# Mutating a nanobody against an ABM domain-containing protein

Our target is an ABM domain-containing protein from Alphaproteobacteria: MIVRTWMAYAKPDNARAYRDHLTAHVIPKLQKLHGFEGLELCSAQRGDLVELLVISRWESMDAVKAFAGPKPERAVVEPGAQAVLEEFDDVVFHYEVALDAPGA

Our starting binder is a 125-residue nanobody: QVQLVETGGGLVQTGGSLRLSCKASGRTSSIKGMGWFRQAPGKERDFVAKIRFILNSTTYADSVKGRFTISRDNASNMVYLLMNNLKPEDTAVYYCAAAISLRGVGEIPSTYDYWGQGTQVTVSS

A model of the two together, with the target as the first chain:
Amino acid sequence: MIVRTWMAYAKPDNARAYRDHLTAHVIPKLQKLHGFEGLELCSAQRGDLVELLVISRWESMDAVKAFAGPKPERAVVEPGAQAVLEEFDDVVFHYEVALDAPGA
Amino acid sequence: QVQLVETGGGLVQTGGSLRLSCKASGRTSSIKGMGWFRQAPGKERDFVAKIRFILNSTTYADSVKGRFTISRDNASNMVYLLMNNLKPEDTAVYYCAAAISLRGVGEIPSTYDYWGQGTQVTVSS
């Protein structure tokens, strides 16, 4: 299992708009892809901005490449998302899950 | 590609002040933040200070807090390190570094994507 992480910043109202964009436009497309295992949107207030961390889970790097193309370390950021973000990474980080311990 | 050039190093007395400059050139729009590191002879590169360009968020090593200030010139691709109340233990080669990811702006050298050649700072007693 592969974890794919991406970071961005938005104004508080636009962080909500980003979540709505993700829900309406991005997540439905991801859910149709073979090997997509899920997504979490995490947020934290940082001064006047909200730090956003998108964590997606994938079966394999091949599944990630089917979504992101042959250079999977490049971020896939739709124009609608770009319009509501103050700053975002053009690169993403991938991690192989080394330990997956369930809760009680 | 990004190039970084440090300037402003030199010899200074204990208790003195010095300002280092780091000029970035090339594809600078991709830079998310910059850091200063230092390396004394026979030692590893140690974290000194970092600035994340969003919010101008700054972080300092404990050994320099209250004495050093990292800042950015919004009109240029310049990052500065103002060093006050210098001590002999501050003697080192100082390096600037740039990261092209928000997570890359850290306290560990390996998270940075581009490095300058360094500038010598020598603090005499």

Numbering runs sequentially along each chain, without an antibody scheme. Every structure and binding effect you will meet is computed, and none is measured.

The site lies largely on the target's strands, taking in T5, M7, Y9, R46, L49, E87, F88 and F93, with D89 to V91 in a loop. The nanobody approaches with K32 in CDR1, R52, I54 and L55 in CDR2, and S101 to R103 in CDR3. We compare each mutant with the working design, the best so far.

## K32L and R52S

Introducing K32L and R52S lowers the predicted affinity. The binder's K32 starts with a salt bridge to target E87 and a hydrogen bond to the F88 backbone, while its R52 bonds to target Y9 and E51. Neither replacement is charged, which may explain the loss, but the mutant cannot be placed reliably enough to read new contacts.

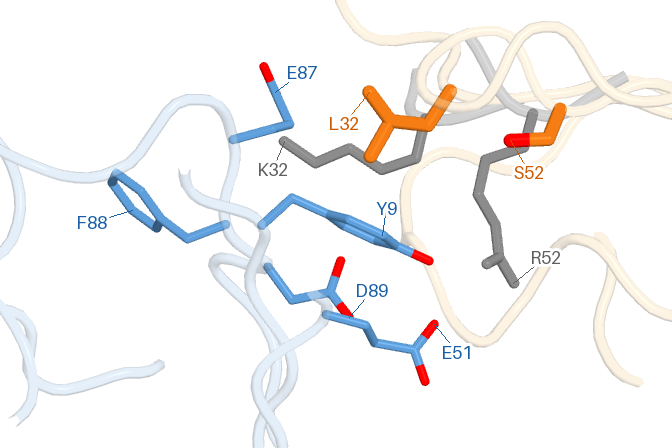
K32L and R52S with target Y9, E51, E87 and F88, old side chains in gray, new ones in orange and target residues in blue. The close-ups each come from a single predicted structure, whose polar contacts are dashed; a bond that most other predictions lack is treated as absent in the text.

## S101N and R103W

Once S101N and R103W are introduced, the modelled interaction weakens. Originally, binder S101 rests against target F93, and binder R103 lies on M7 and hydrogen-bonds to T5 and Y95. A rigid tryptophan may struggle to reproduce those bonds, though the new position is uncertain.

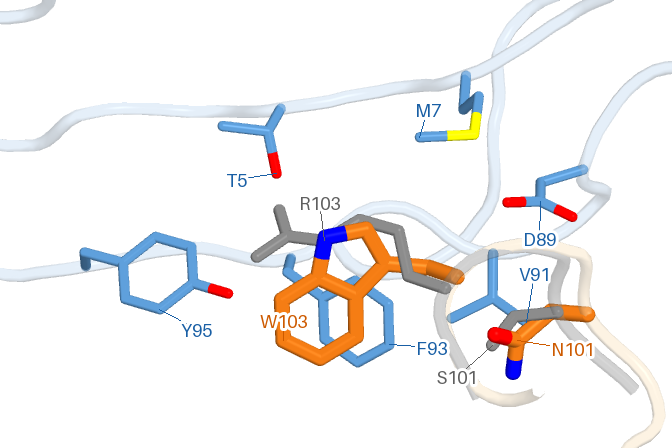
R103W and S101N with target T5, M7, F93 and Y95.

## L55G and L102G

If you make L55G and L102G, predicted binding goes down. Binder L55 covers target R46 and L49, and binder L102 lies across M7, Y9, E87 and D89. No dependable complex emerges, plausibly because glycine strips away hydrophobic surface and loosens both loops.

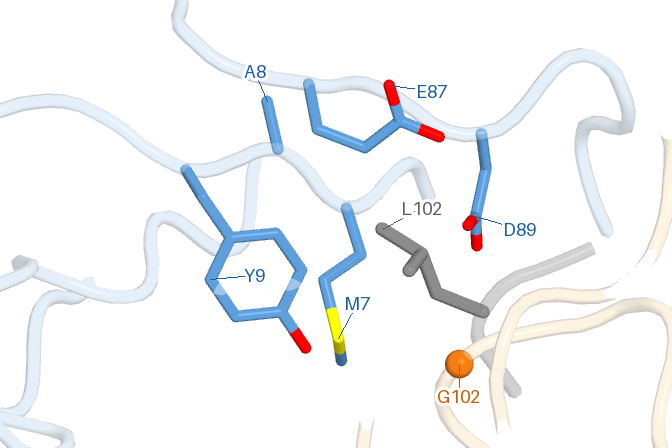
L102G with target M7, Y9, E87 and D89.

## S57R and I100L

Bearing S57R and I100L, the binder is expected to bind less strongly. Its S57, in CDR2, has no lasting contact, and its I100, in CDR3, only grazes target D89 and V91. The mutant's placement is unclear, and these sparse contacts don't explain the drop.

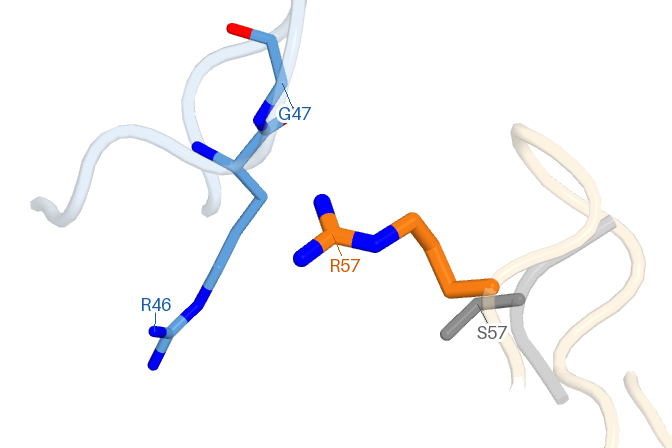
S57R with target R46 and G47.

## I54V and L102R

Introducing I54V and L102R reduces the predicted affinity. Binder I54 touches target Y9, L49 and E87, and valine trims it by one carbon. Arginine at 102 brings a charge to where leucine meets target M7 and Y9. That seems the harsher change, but we have no trustworthy structure to check.

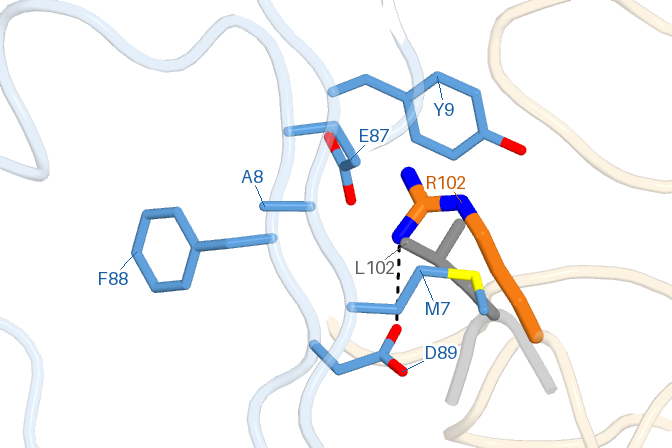
L102R with target M7, Y9, E87 and D89.

## K32L and S101T

Once K32L and S101T are in, the computed interaction weakens and the binding geometry becomes uncertain. Leucine again cannot form a salt bridge with target E87, and threonine adds a branch beside target F93. Either could be responsible.

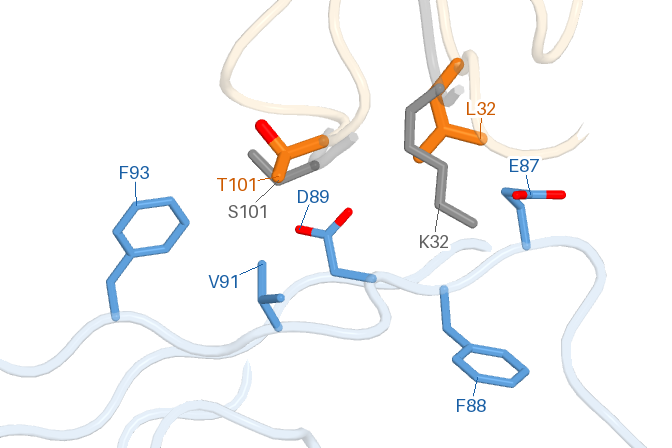
K32L and S101T with target E87, F88 and F93.

## I54S and S101I

If you make I54S and S101I, predicted binding falls, with no clear docking position. Serine offers less hydrophobic surface to target Y9 and L49, while isoleucine may crowd the spot beside target F93.

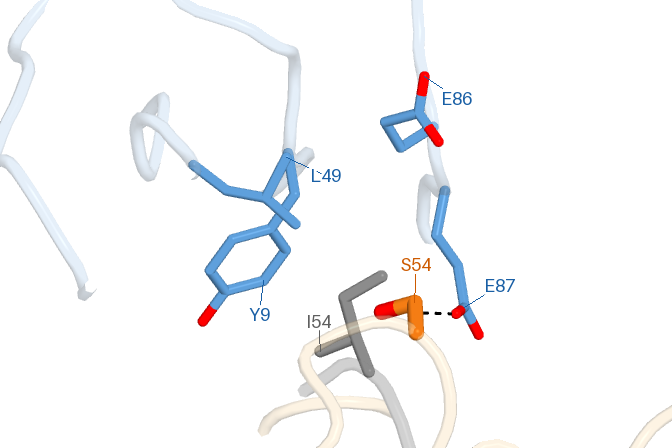
I54S with target Y9, L49 and E87.

## K32R and I54N

Bearing K32R and I54N, the binder is predicted to hold the target less tightly, and its placement is doubtful. Arginine preserves the charge facing target E87 but changes its shape. Asparagine puts a polar amide by target Y9 and L49, probably a poorer match. We still have our starting sequence as the working design.

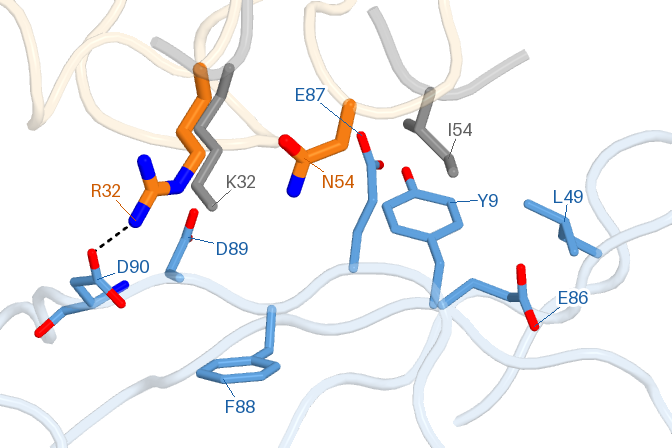
K32R and I54N with target Y9, L49, E87 and F88.

## I54V and R103Q

Introducing I54V and R103Q raises the predicted affinity. The binder's V54 keeps target Y9 and E87 and lets go of L49. Its Q103 gives up arginine's bond to target Y95, but hydrogen-bonds to both the side chain and backbone of T5, lies against W6, M7 and F93, and bonds to D89 through its own backbone.

Glutamine's amide can both donate and accept hydrogen bonds, which probably suits this strand, although valine may share the credit. Elsewhere, binder L102 gains target F88, while K32 loses its bond to F88 and R52 its salt bridge to E51. Both mutations enter the working design.

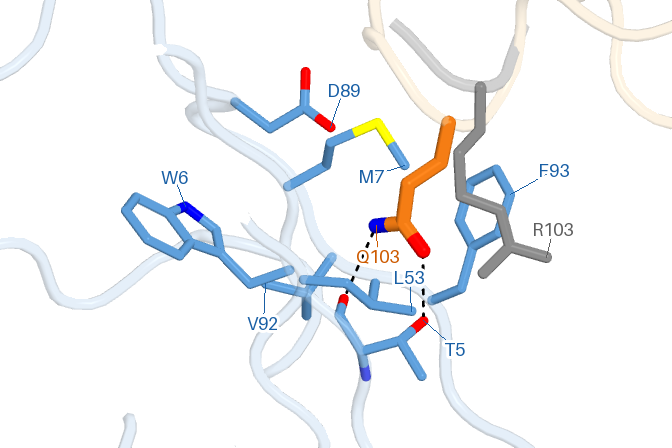
R103Q with target T5, W6, M7, D89 and F93.

## V54W and Q103R

Once V54W and Q103R are introduced, the predicted interaction weakens. Tryptophan reaches the same target residues as valine, Y9 and E87, but binder R52 loses Y9 and binder L55 loses R46, perhaps displaced by its bulk. Arginine at 103 still bonds to target T5, yet lacks glutamine's bonds to the T5 backbone and D89.

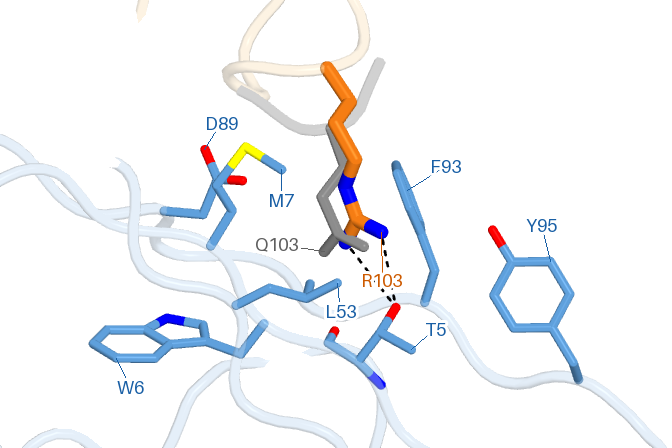
Q103R with target T5, W6, M7 and D89.

## S101R and L102R

If you make S101R and L102R, predicted binding drops sharply. Binder S101 only brushes target D89, V91 and F93, whereas L102 nestles among M7, A8, Y9 and E87 to D89. No reliable arrangement is found. Despite the acidic neighbours, long charged side chains may be hard to bury here.

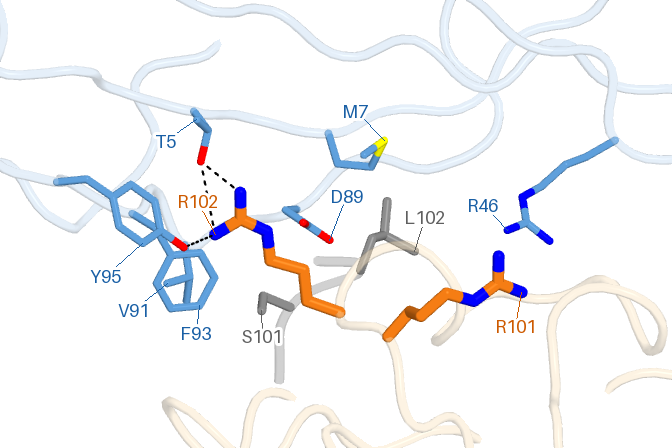
L102R and S101R with target M7, D89, V91 and F93.

## L102F and G104S

Bearing L102F and G104S, the binder is predicted to bind more strongly. Its F102 retains target M7, Y9 and E87 to D89, including the backbone hydrogen bond to D89, and drops A8. A flat aromatic ring may fill this patch better. Its S104, like the glycine, hardly reaches target F93, though it could stiffen CDR3.

Meanwhile, binder K32 switches its salt bridge from target E87 to D90, and binder R52 regains E51 but comes near the like-charged R46. We carry both mutations forward.

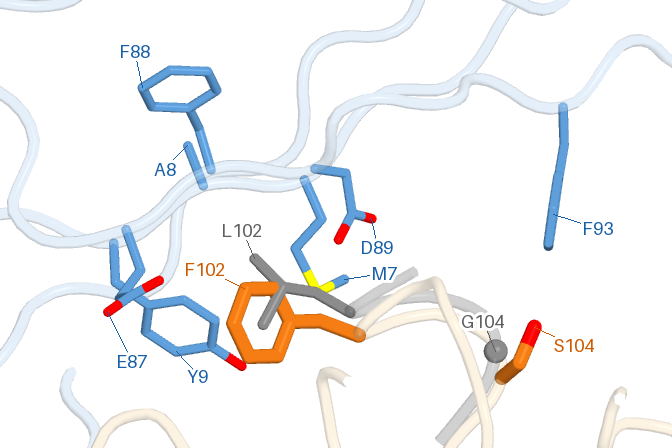
L102F and G104S with target M7, Y9, F88, D89 and F93.

## V54K and F102L

Introducing V54K and F102L lowers the expected affinity. Lysine at binder position 54 leaves target Y9 and lies along E86 and E87 without forming a salt bridge. Leucine at 102 touches the same residues as phenylalanine, so any cost there would presumably lie in the quality of the fit.

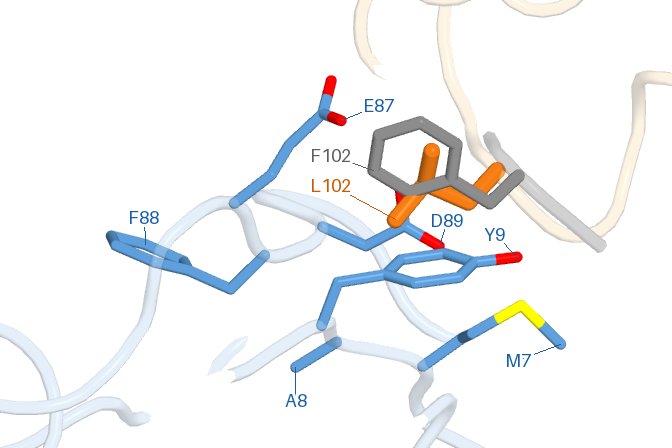
F102L with target M7, Y9, F88 and D89.

## K32G and Q103H

Once K32G and Q103H are introduced, the modelled interaction weakens greatly. Glycine removes the binder side chain that bonds to target F88 and D90, and histidine's ring may not match glutamine's bonds to target T5. With the complex so uncertain, both remain inferences.

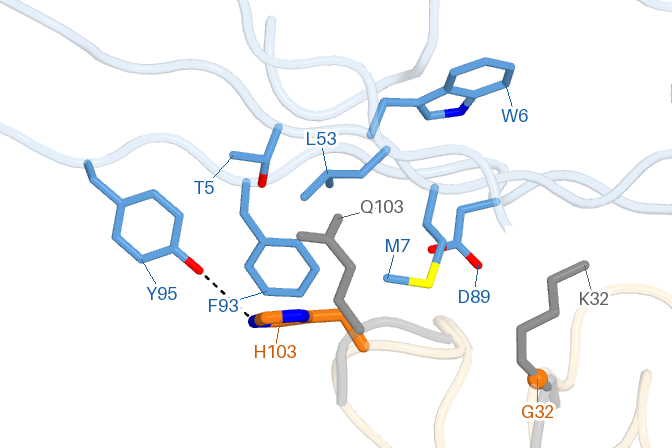
Q103H and K32G with target T5, M7 and F93.

## V54I and F102L

If you make V54I and F102L, predicted binding goes down. Binder I54 keeps target Y9 and trades E87 for L49, L102 preserves phenylalanine's contacts, and binder S101 slips off target F93. Both mutants that restore leucine fare worse, which hints at a preference for the ring, but both also change position 54.

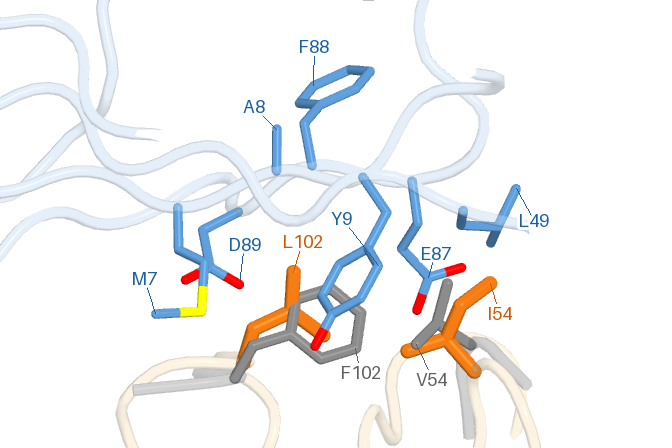
F102L and V54I with target M7, Y9, L49 and E87.

## F102W and Q103L

Bearing F102W and Q103L, the binder is expected to bind far less strongly, and it cannot be positioned with confidence. Tryptophan may be too large for the patch around target M7 and Y9, and leucine's side chain cannot hydrogen-bond to target T5.

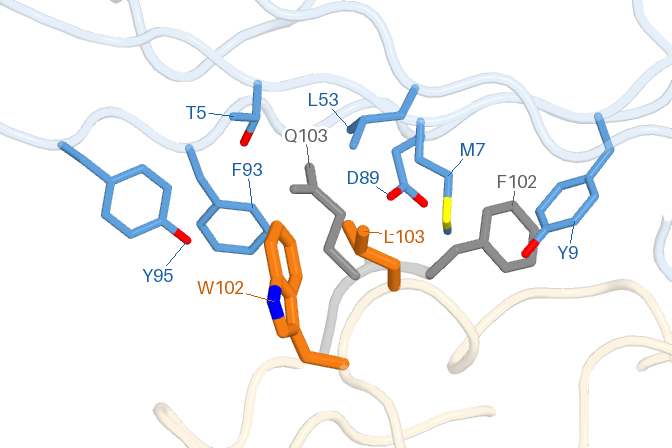
Q103L and F102W with target T5, M7, Y9 and F93.

## V54I and Q103L

Introducing V54I and Q103L lowers the predicted affinity. Binder I54 adds target L49 to valine's contacts. Binder L103 stays against target M7 and F93 but loses T5 altogether, the likelier cause. The drop is smaller than when Q103L comes with F102W, suggesting that tryptophan carries a cost of its own.

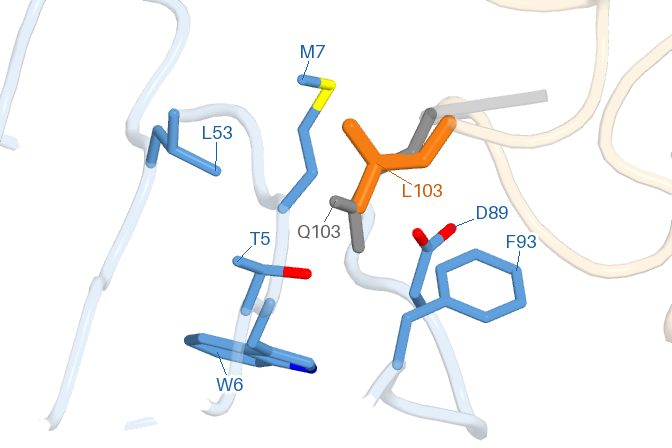
Q103L with target T5, M7 and F93.

## S101T and S104V

Once S101T and S104V are introduced, the computed interaction weakens substantially. In the working design, binder S101 hydrogen-bonds to target D89 and touches F93. Threonine loses both interactions and simply leans on D89 and V91, while binder V104 now meets F93. The branched side chains may shift CDR3, and the effect seems to spread, since binder L55 also loses target L49.

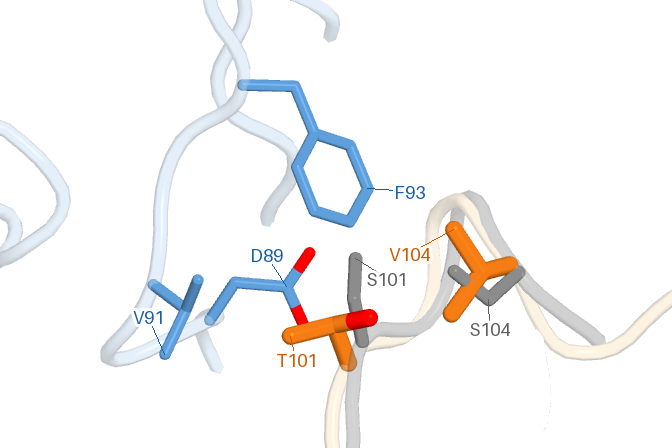
S101T and S104V with target D89, V91 and F93.

## M34V and R52M

If you make M34V and R52M, predicted binding goes up. Binder position 34, in CDR1, makes no lasting target contact either way. At 52, methionine only skims target Y9, surrendering arginine's hydrogen bond to it and the salt bridge to E51. It also removes a positive charge near target R46.

Relief of that repulsion may outweigh the lost bonds, or V34 may help from within the fold. Removing the charge is no guarantee, since R52S fares worse when paired with K32L in the starting binder. We keep both M34V and R52M.

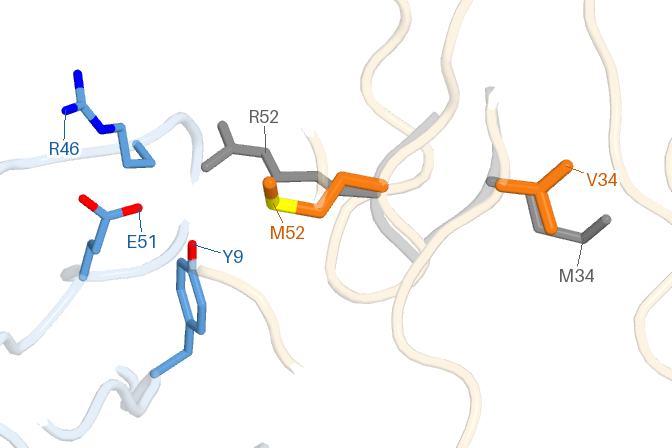
R52M and M34V with target Y9, R46 and E51.

## The resulting design

This last mutant is the best overall, carrying M34V, R52M, I54V, L102F, R103Q and G104S: QVQLVETGGGLVQTGGSLRLSCKASGRTSSIKGVGWFRQAPGKERDFVAKIMFVLNSTTYADSVKGRFTISRDNASNMVYLLMNNLKPEDTAVYYCAAAISFQSVGEIPSTYDYWGQGTQVTVSS

Its predicted binding is far better than the starting nanobody's, and its modelled interface is moderately confident.

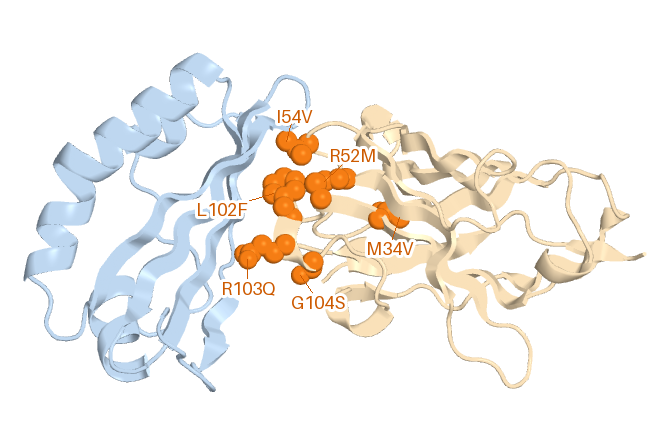
The whole final complex, with the target pale blue, the binder pale orange and side chains that differ from the start as orange spheres.

## What this target wants

The predictions favor an interface centred on CDR3. At binder position 102 they favor phenylalanine, lying across target M7, Y9 and E87 to D89, with its backbone bonded to D89. At 103 they favor glutamine, hydrogen-bonding to target T5 while resting on M7 and F93. Position 101 does best as a small serine between target D89 and F93, with binder I100 against V91.

In CDR2, the predictions favor modest hydrophobic side chains: valine at 54 for target Y9 and E87, leucine at 55 for R46 and L49, and a neutral methionine at 52. Binder K32 is worth keeping, tentatively: every mutant replacing it fares worse, although it makes no steady contact in the final model.

The predictions disfavor larger residues at 101, glycine, arginine or tryptophan at 102, polar or very bulky residues at 54, and anything at 103 that gives up glutamine's bonds to target T5. Because mutations always come in pairs here, each single-position preference remains an inference.